Client: The target is a DUF4170 domain-containing protein from Alphaproteobacteria, possibly just one domain of it. The site spans several strands, the neighbouring loops and a bit of helix.

The target sequence is: MINGIQEEQVLYLVFGGELENITQKKMRNPDDIDVVGIFSSYSNAYDVWKEKSQQMVDNALMRYFVVDISRFPHYELGKE

The starting nanobody is: EVQLVESGGGLVKPGGSLRLSCAASGFTDPVLLMAWFRQAPGKEREFVSAIIINGGTKYADSVKGRFTISRDNAKNSLYLQMNSLRAEDTAVYYCAALTADKYGRFSSYWGQGTLVTVSS

Modelled complex:
């Protein structure tokens, strides 16, 4: 078992921003996207996501996401 | 159109240094991060380093302490300073960028790669 050793790279991005409304996944201003960090484990990313989400109690339209980006360079040559 | 153009690859002896550059142009959406990946012959492409828009950095364990990623926002350029090079660093190095549009959709962009060969 070689978990945490450099041969496997799993990367998670935590980012967020203010949505235009709570029923659509559309950012109000993409220039204001808050890129929180990149993490090598899901549990670390989840903890940060949770902390950030809880800190935004004054803005119901602020949403944070955890996205697996480990395959973007391989499998995201086309647009989504 | 978005273009990422790597340069600075070459042949170097073990223990040597190289500095890779990536000139980026044509972005119409915010760039969330830029990154270096590498692919050695017969192996899967692997993460090397990334820098996010606020300046935070991440390194693969295999390169931490030897490689330094940096970005010049004024020139829209990405760099990788590689020190203490080893034979296992031999690979094609790719510049990559991740953007997000106003709908939260990701787009990824790749350069053509620059070959780094570490050999005596």
């Amino acid at each position: 078992m070689i978990n945490g050793i450099q041969e496997e790279q799993v990367l998670y991005l935590v980012f967020g921003g203010e949505l235009e409304n709570i029923t659509q996944k559309k950012m109000r201003n993409p220039d204001d996207i808050d890129v929180v960090g990149i993490f090598s484990s899901y549990s670390n990313a989840y903890d940060v996501w949770k902390e950030k989400s809880q800190q935004m109690v004054d803005n119901a339209l602020m949403r944070y996401f955890v996205v697996d980006i480990s395959r973007f360079p391989h499998y995201e040559l086309g647009k989504e | 159109e978005v273009q990422l153009v790597e340069s600075g690859g070459g042949l170097v002896k073990p223990g040597g240094s190289l500095r890779l550059s990536c000139a980026a142009s044509g972005f119409t959406d915010p760039v969330l991060l830029m990154a270096w990946f590498r692919q050695a012959p017969g192996k899967e492409r692997e993460f090397v380093s990334a820098i996010i828009i606020n300046g935070g950095t991440k390194y693969a364990d295999s390169v931490k302490g030897r490689f330094t990623i940096s970005r010049d926002n004024a020139k829209n350029s990405l760099y990788l300073q590689m020190n203490s090079l080893r034979a296992e660093d031999t690979a094609v190095y790719y510049c990559a960028a991740l953007t997000a549009d106003k709908y939260g959709r990701f787009s990824s962009y790749w350069g053509q790669g620059t070959l780094v060969t570490v050999s005596s």

How are its variants judged?

Consultant: Every verdict on binding rests on how a predicted interface is rated, so structures and outcomes alike are computed, not measured. Each variant is compared with the parent sequence, meaning the best design so far. Target residues are identified as such, and all others are the nanobody's.

Client: In CDR3, K102 lies against target K26 and P30, with a backbone hydrogen bond to target M27. What does K102L do?

Consultant: It comes out about level in the prediction, so K102 stays. Leucine keeps those contacts, packs against target M27 and removes a positive charge beside target K26, while S108 loses a hydrogen bond. The charge repulsion apparently costs little.

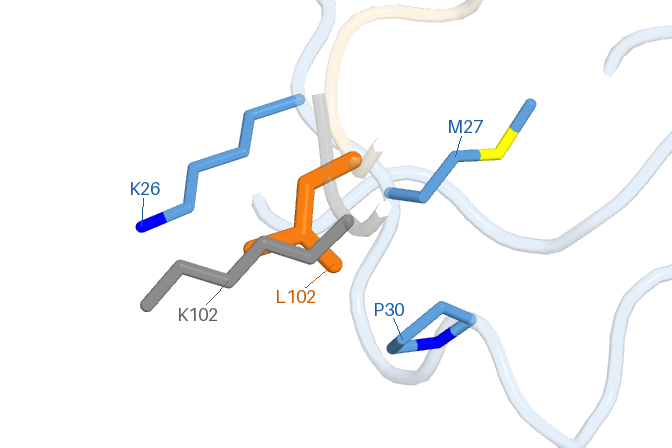
K102L is shown with target K26, M27 and P30, the old side chain in gray, the new in orange and target residues in blue. In every panel, a dashed line is a polar contact in that particular model; the text counts only contacts that most of the models share.

Client: S108, also in CDR3, touches target F72 and hydrogen-bonds to its backbone. What about S108E?

Consultant: The two roughly tie in silico, and serine remains. Glutamate still touches target F72 without the hydrogen bond, suggesting that bond is dispensable.

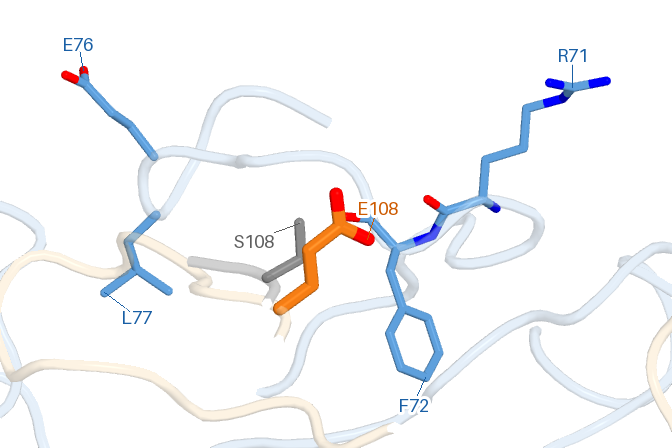
S108E is shown near target R71, F72, E76 and L77.

Client: K58 in CDR2 rests on target I38. How does K58L fare?

Consultant: It comes out ahead in the prediction and becomes the parent sequence. Leucine reaches target I38, F39 and S40, and a compact hydrophobic side chain probably suits this largely nonpolar stretch. Elsewhere, I52 gains target G37, and L98 and F106 gain target I69, though L33 loses target I38 and S108 loses its hydrogen bond.

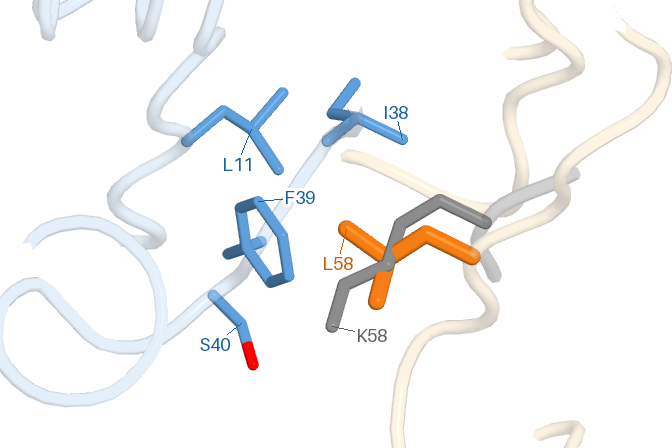
K58L is shown with target L11, I38, F39 and S40.

Client: G104 in CDR3 has no consistent contact with the target. What happens with G104R?

Consultant: This variant outperforms the parent sequence in silico and is carried forward. Arginine lies against target F15, M27 and F65 and hydrogen-bonds to the backbone of target Q24. Its long stem likely covers hydrophobic surface that glycine leaves bare, while its polar groups allow the bond.

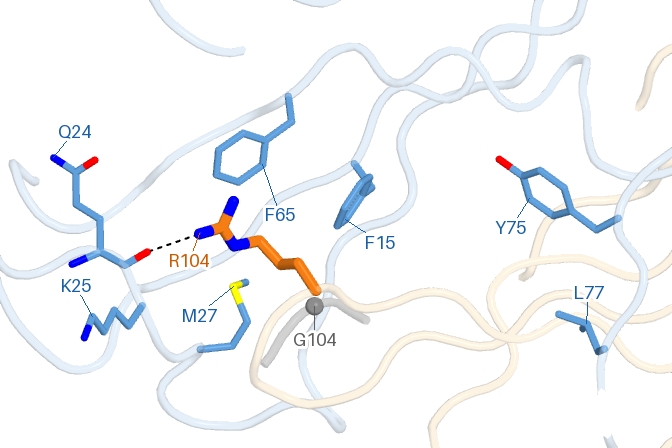
G104R is shown among target F15, Q24, M27 and F65.

Client: And R104W, replacing the arginine that meets target F15, Q24, M27 and F65?

Consultant: The prediction puts them about even, so R104 is kept. Tryptophan retains the packing, adds target G16, G17, L19 and I33, and bonds to the backbone of target K25 instead of Q24. Either large residue seems to cover the patch adequately, and extra contacts need not mean a better design.

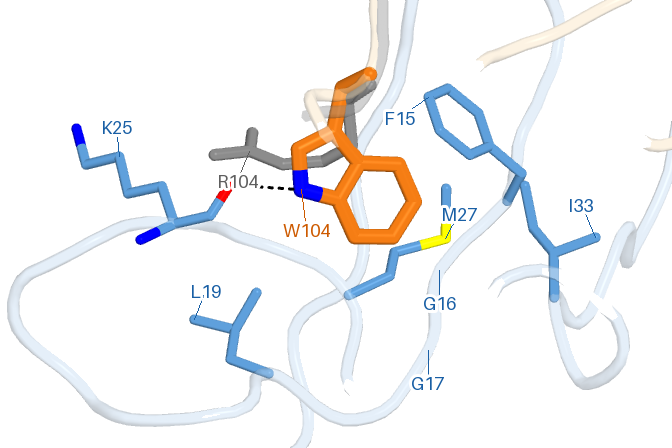
R104W is shown with target F15, L19, K25, M27 and I33.

Client: I52 in CDR2 sits on target strand residues V35, G37 and I38. What does I52Y give?

Consultant: It comes out far behind in the prediction and is dropped. Tyrosine touches the same residues, so those contacts alone don't explain the loss. L58 slips off target S40, hinting that the larger ring displaces CDR2.

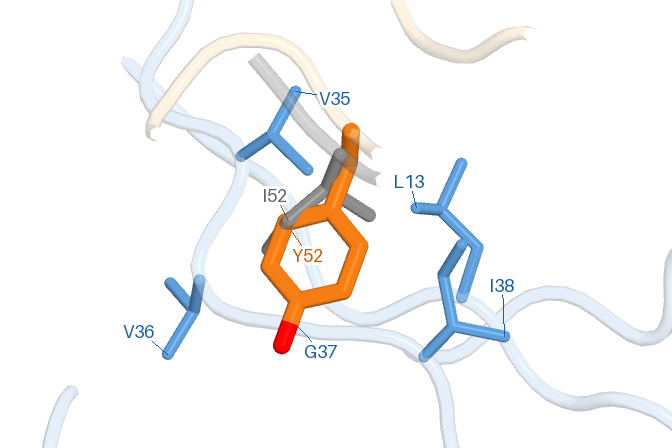
I52Y is shown against target V35, G37 and I38.

Client: What about I52F, at that same contact with target V35, G37 and I38?

Consultant: It underperforms badly in silico, and I52 stays. No reliable binding arrangement emerges, so there are no new contacts to interpret. Since both aromatics fare poorly, ring bulk is a likelier cause than tyrosine's hydroxyl.

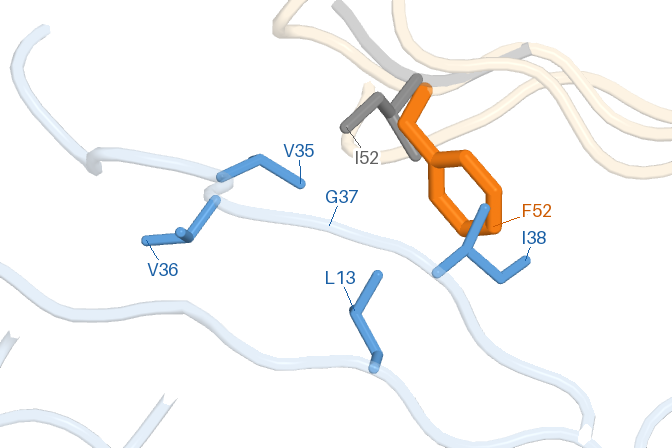
I52F is laid onto the parent sequence's pose beside target V35, G37 and I38.

Client: S108 now simply touches target F72. How does S108T compare?

Consultant: It finishes about level in the prediction and is not adopted. Threonine keeps that contact, and framework W110 picks up target E76. As with glutamate, the position appears tolerant.

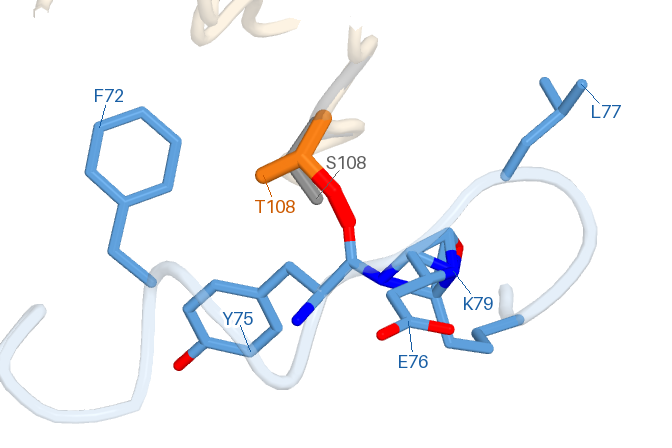
S108T is shown near target F72, Y75, E76 and L77.

Client: L58 covers target I38, F39 and S40. What follows from L58Y?

Consultant: The variant underperforms in silico, so leucine is retained. Tyrosine contacts target G37 and I38, giving up target F39 and S40, and I52 loses target G37. Despite some gains elsewhere, the ring probably fits this strand less well.

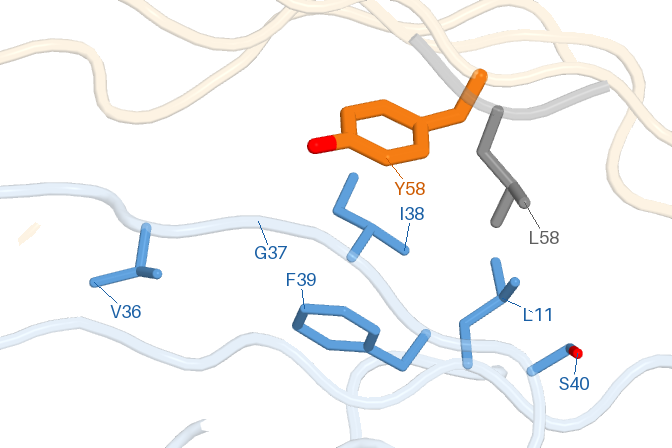
L58Y is shown with target G37, I38, F39 and S40.

Client: L33 in CDR1 only grazes target L13, I38, I69 and F72. What does L33W do?

Consultant: In the prediction it comes out far behind, leaving the parent sequence unchanged. Tryptophan packs against target L13 and I69, but L58 loses target S40. A loosely touching residue need not have room to grow, and the big ring may shift the surrounding interface.

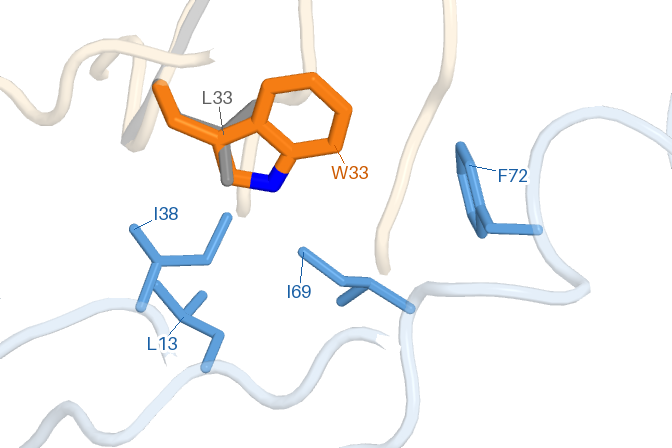
L33W is shown among target L13, I38, I69 and F72.

Client: Back at L58, on target I38, F39 and S40, what about L58E?

Consultant: It underperforms by a wide margin in silico and is set aside. Glutamate merely brushes those residues and target L11. A carboxylate is costly to strip of water, which may explain why it suits this patch poorly. Leucine leads lysine, tyrosine and glutamate here.

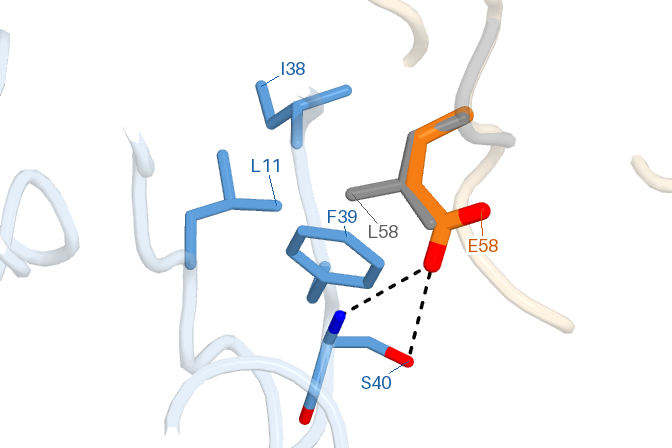
L58E is shown with target L11, I38, F39 and S40.

Client: I53 in CDR2 touches target V35. How does I53R do?

Consultant: It comes out ahead in the prediction and joins the parent sequence. Arginine keeps target V35 and hydrogen-bonds to the backbones of target D31 and I33. L32 also gains target I33, and L33 gains target F72. The stem likely preserves packing while the tip reaches the loop's carbonyls.

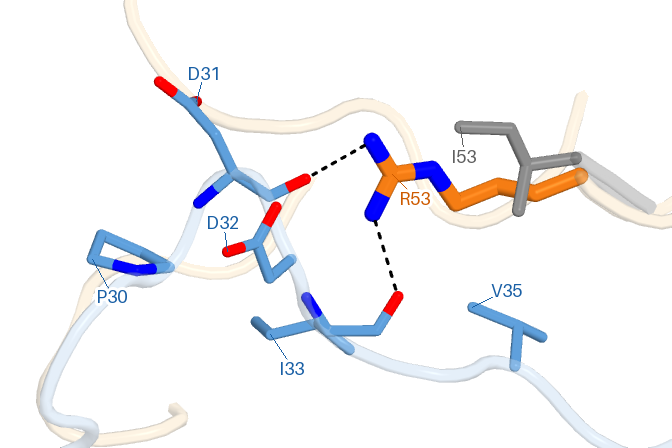
I53R is shown beside target D31, I33 and V35.

Client: With R53 on target V35 and bonded to target D31 and I33, what does R53Y give?

Consultant: Tyrosine underperforms arginine in silico, so R53 stays. It makes no lasting target contact, and L32 loses target I33. A rigid ring presumably cannot reproduce arginine's flexible reach and hydrogen bonding.

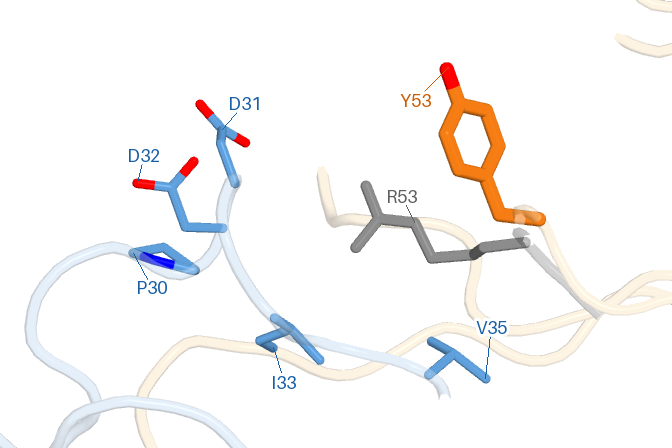
R53Y is shown beside target D31, I33 and V35.

Client: K102 still meets target K26 and P30 and pairs with the backbone of target M27. What about K102D?

Consultant: That comes out behind in the prediction and is not kept. Although opposite in charge to target K26, aspartate hardly engages the loop, and the backbone bond disappears. Y103 loses target K26, and R104 loses target F15 and M27. Since leucine is tolerated, packing and backbone pairing probably matter more here than charge.

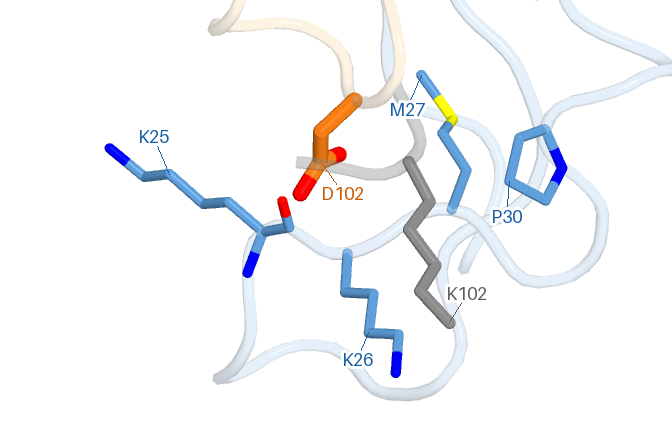
K102D is shown with target K25, K26, M27 and P30.

Client: F106 in CDR3 contacts target F15, V67 and Y75. How does F106L fare?

Consultant: It roughly matches the parent sequence in silico, and F106 remains. Leucine holds only target F15, while L32 gains target F15 and L33 gains target L13, perhaps compensating.

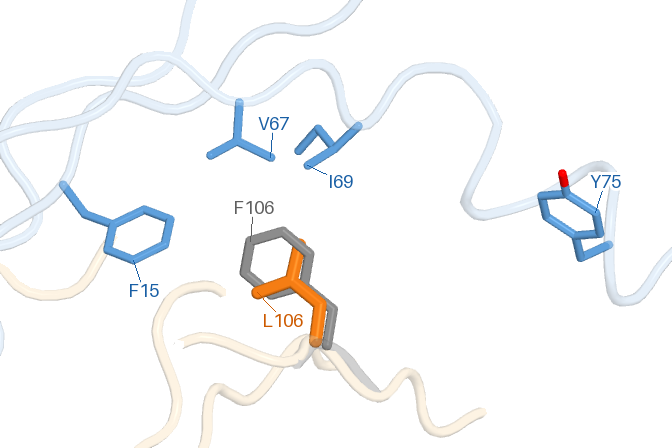
F106L is shown with target F15, V67, I69 and Y75.

Client: Its neighbour S107 just skims target L77. And S107T?

Consultant: The prediction is essentially unchanged, so serine stays. Threonine only skims target Y75, and F106 gains target I69. This position seems peripheral.

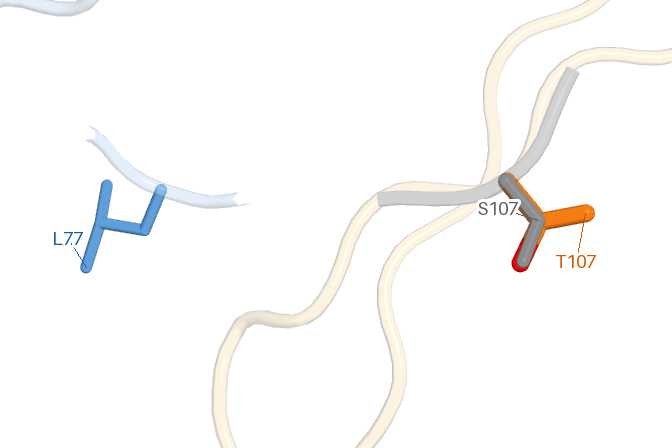
S107T is shown near target L77.

Client: L33 now rests on target F72. What does L33Y do?

Consultant: It underperforms in silico, and leucine is kept. Tyrosine contacts target I38 and I69 instead, while A96 and S108 also lose target F72. As with tryptophan, an aromatic here seems to disturb packing elsewhere.

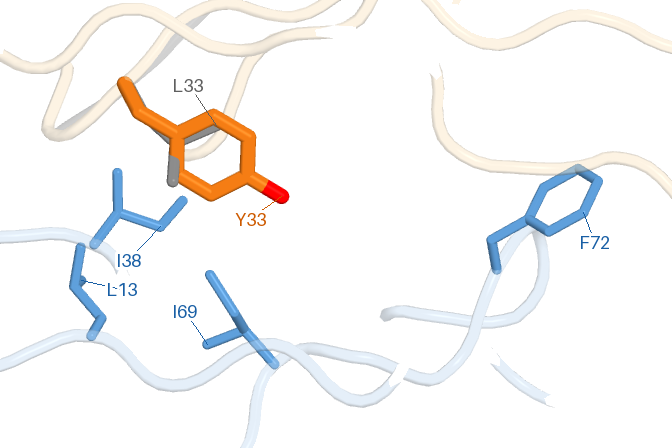
L33Y is shown among target L13, I38, I69 and F72.

Client: A96, at the base of CDR3, touches target F72. What about A96W?

Consultant: The variant comes out behind in the prediction, so alanine remains. Tryptophan reaches target F72 and P73, and F106 gains target F72, but L33, framework F37 and S108 all lose it. One bulky residue probably crowds out several neighbours.

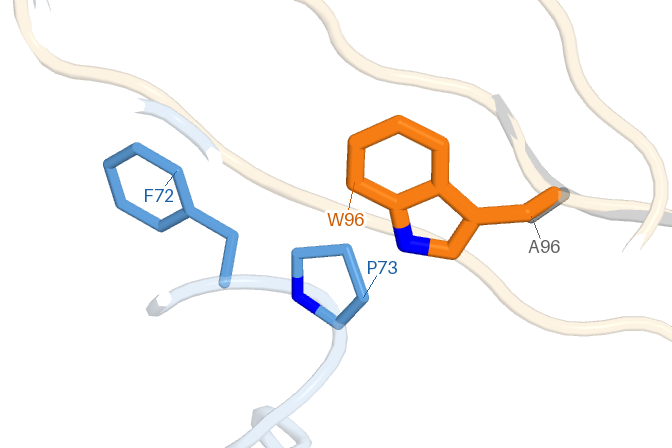
A96W is shown with target F72 and P73.

Client: Which design is best overall?

Consultant: The one carrying K58L, G104R and I53R. It comes out far ahead of the start in the prediction, with moderate confidence in its modelled interface.

Its sequence is: EVQLVESGGGLVKPGGSLRLSCAASGFTDPVLLMAWFRQAPGKEREFVSAIIRNGGTLYADSVKGRFTISRDNAKNSLYLQMNSLRAEDTAVYYCAALTADKYRRFSSYWGQGTLVTVSS

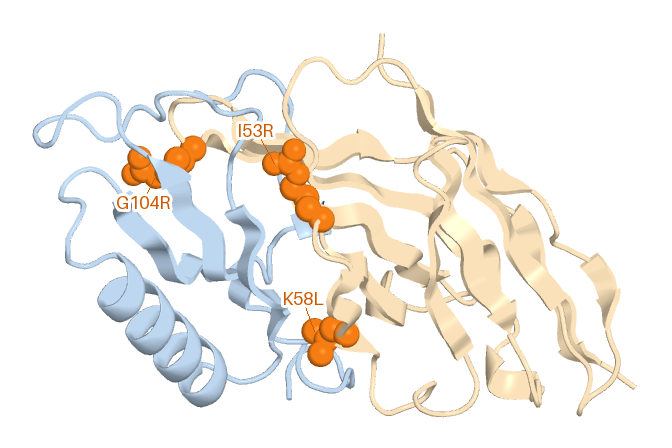
The whole final complex is shown with the target pale blue, the binder pale orange and the side chains changed by I53R, K58L and G104R as orange spheres.

Client: What does this target want from a binder?

Consultant: In CDR2, the predictions favor aliphatic side chains at I52 and L58 along target V35 to S40. Beside them, R53 bonds to the backbones of target D31 and I33, and N54, which no variant alters, to those of target V35 and V36.

In CDR3, they favor a large residue at 104, arginine or tryptophan, over target F15, M27 and F65, and lysine or leucine at 102 to preserve backbone pairing with target M27. Target F72 appears best served by a shared cradle that includes L33, F37, a small A96, L98 and W110. Positions 106 to 108 tolerate the changes tried, without gain.

The predictions disfavor aromatics at 33 and 52, tyrosine at 53 or 58, tryptophan at 96, glutamate at 58 and aspartate at 102. Added bulk seems to pay where target surface lies uncovered, and an opposite charge nearby is no substitute for a good fit.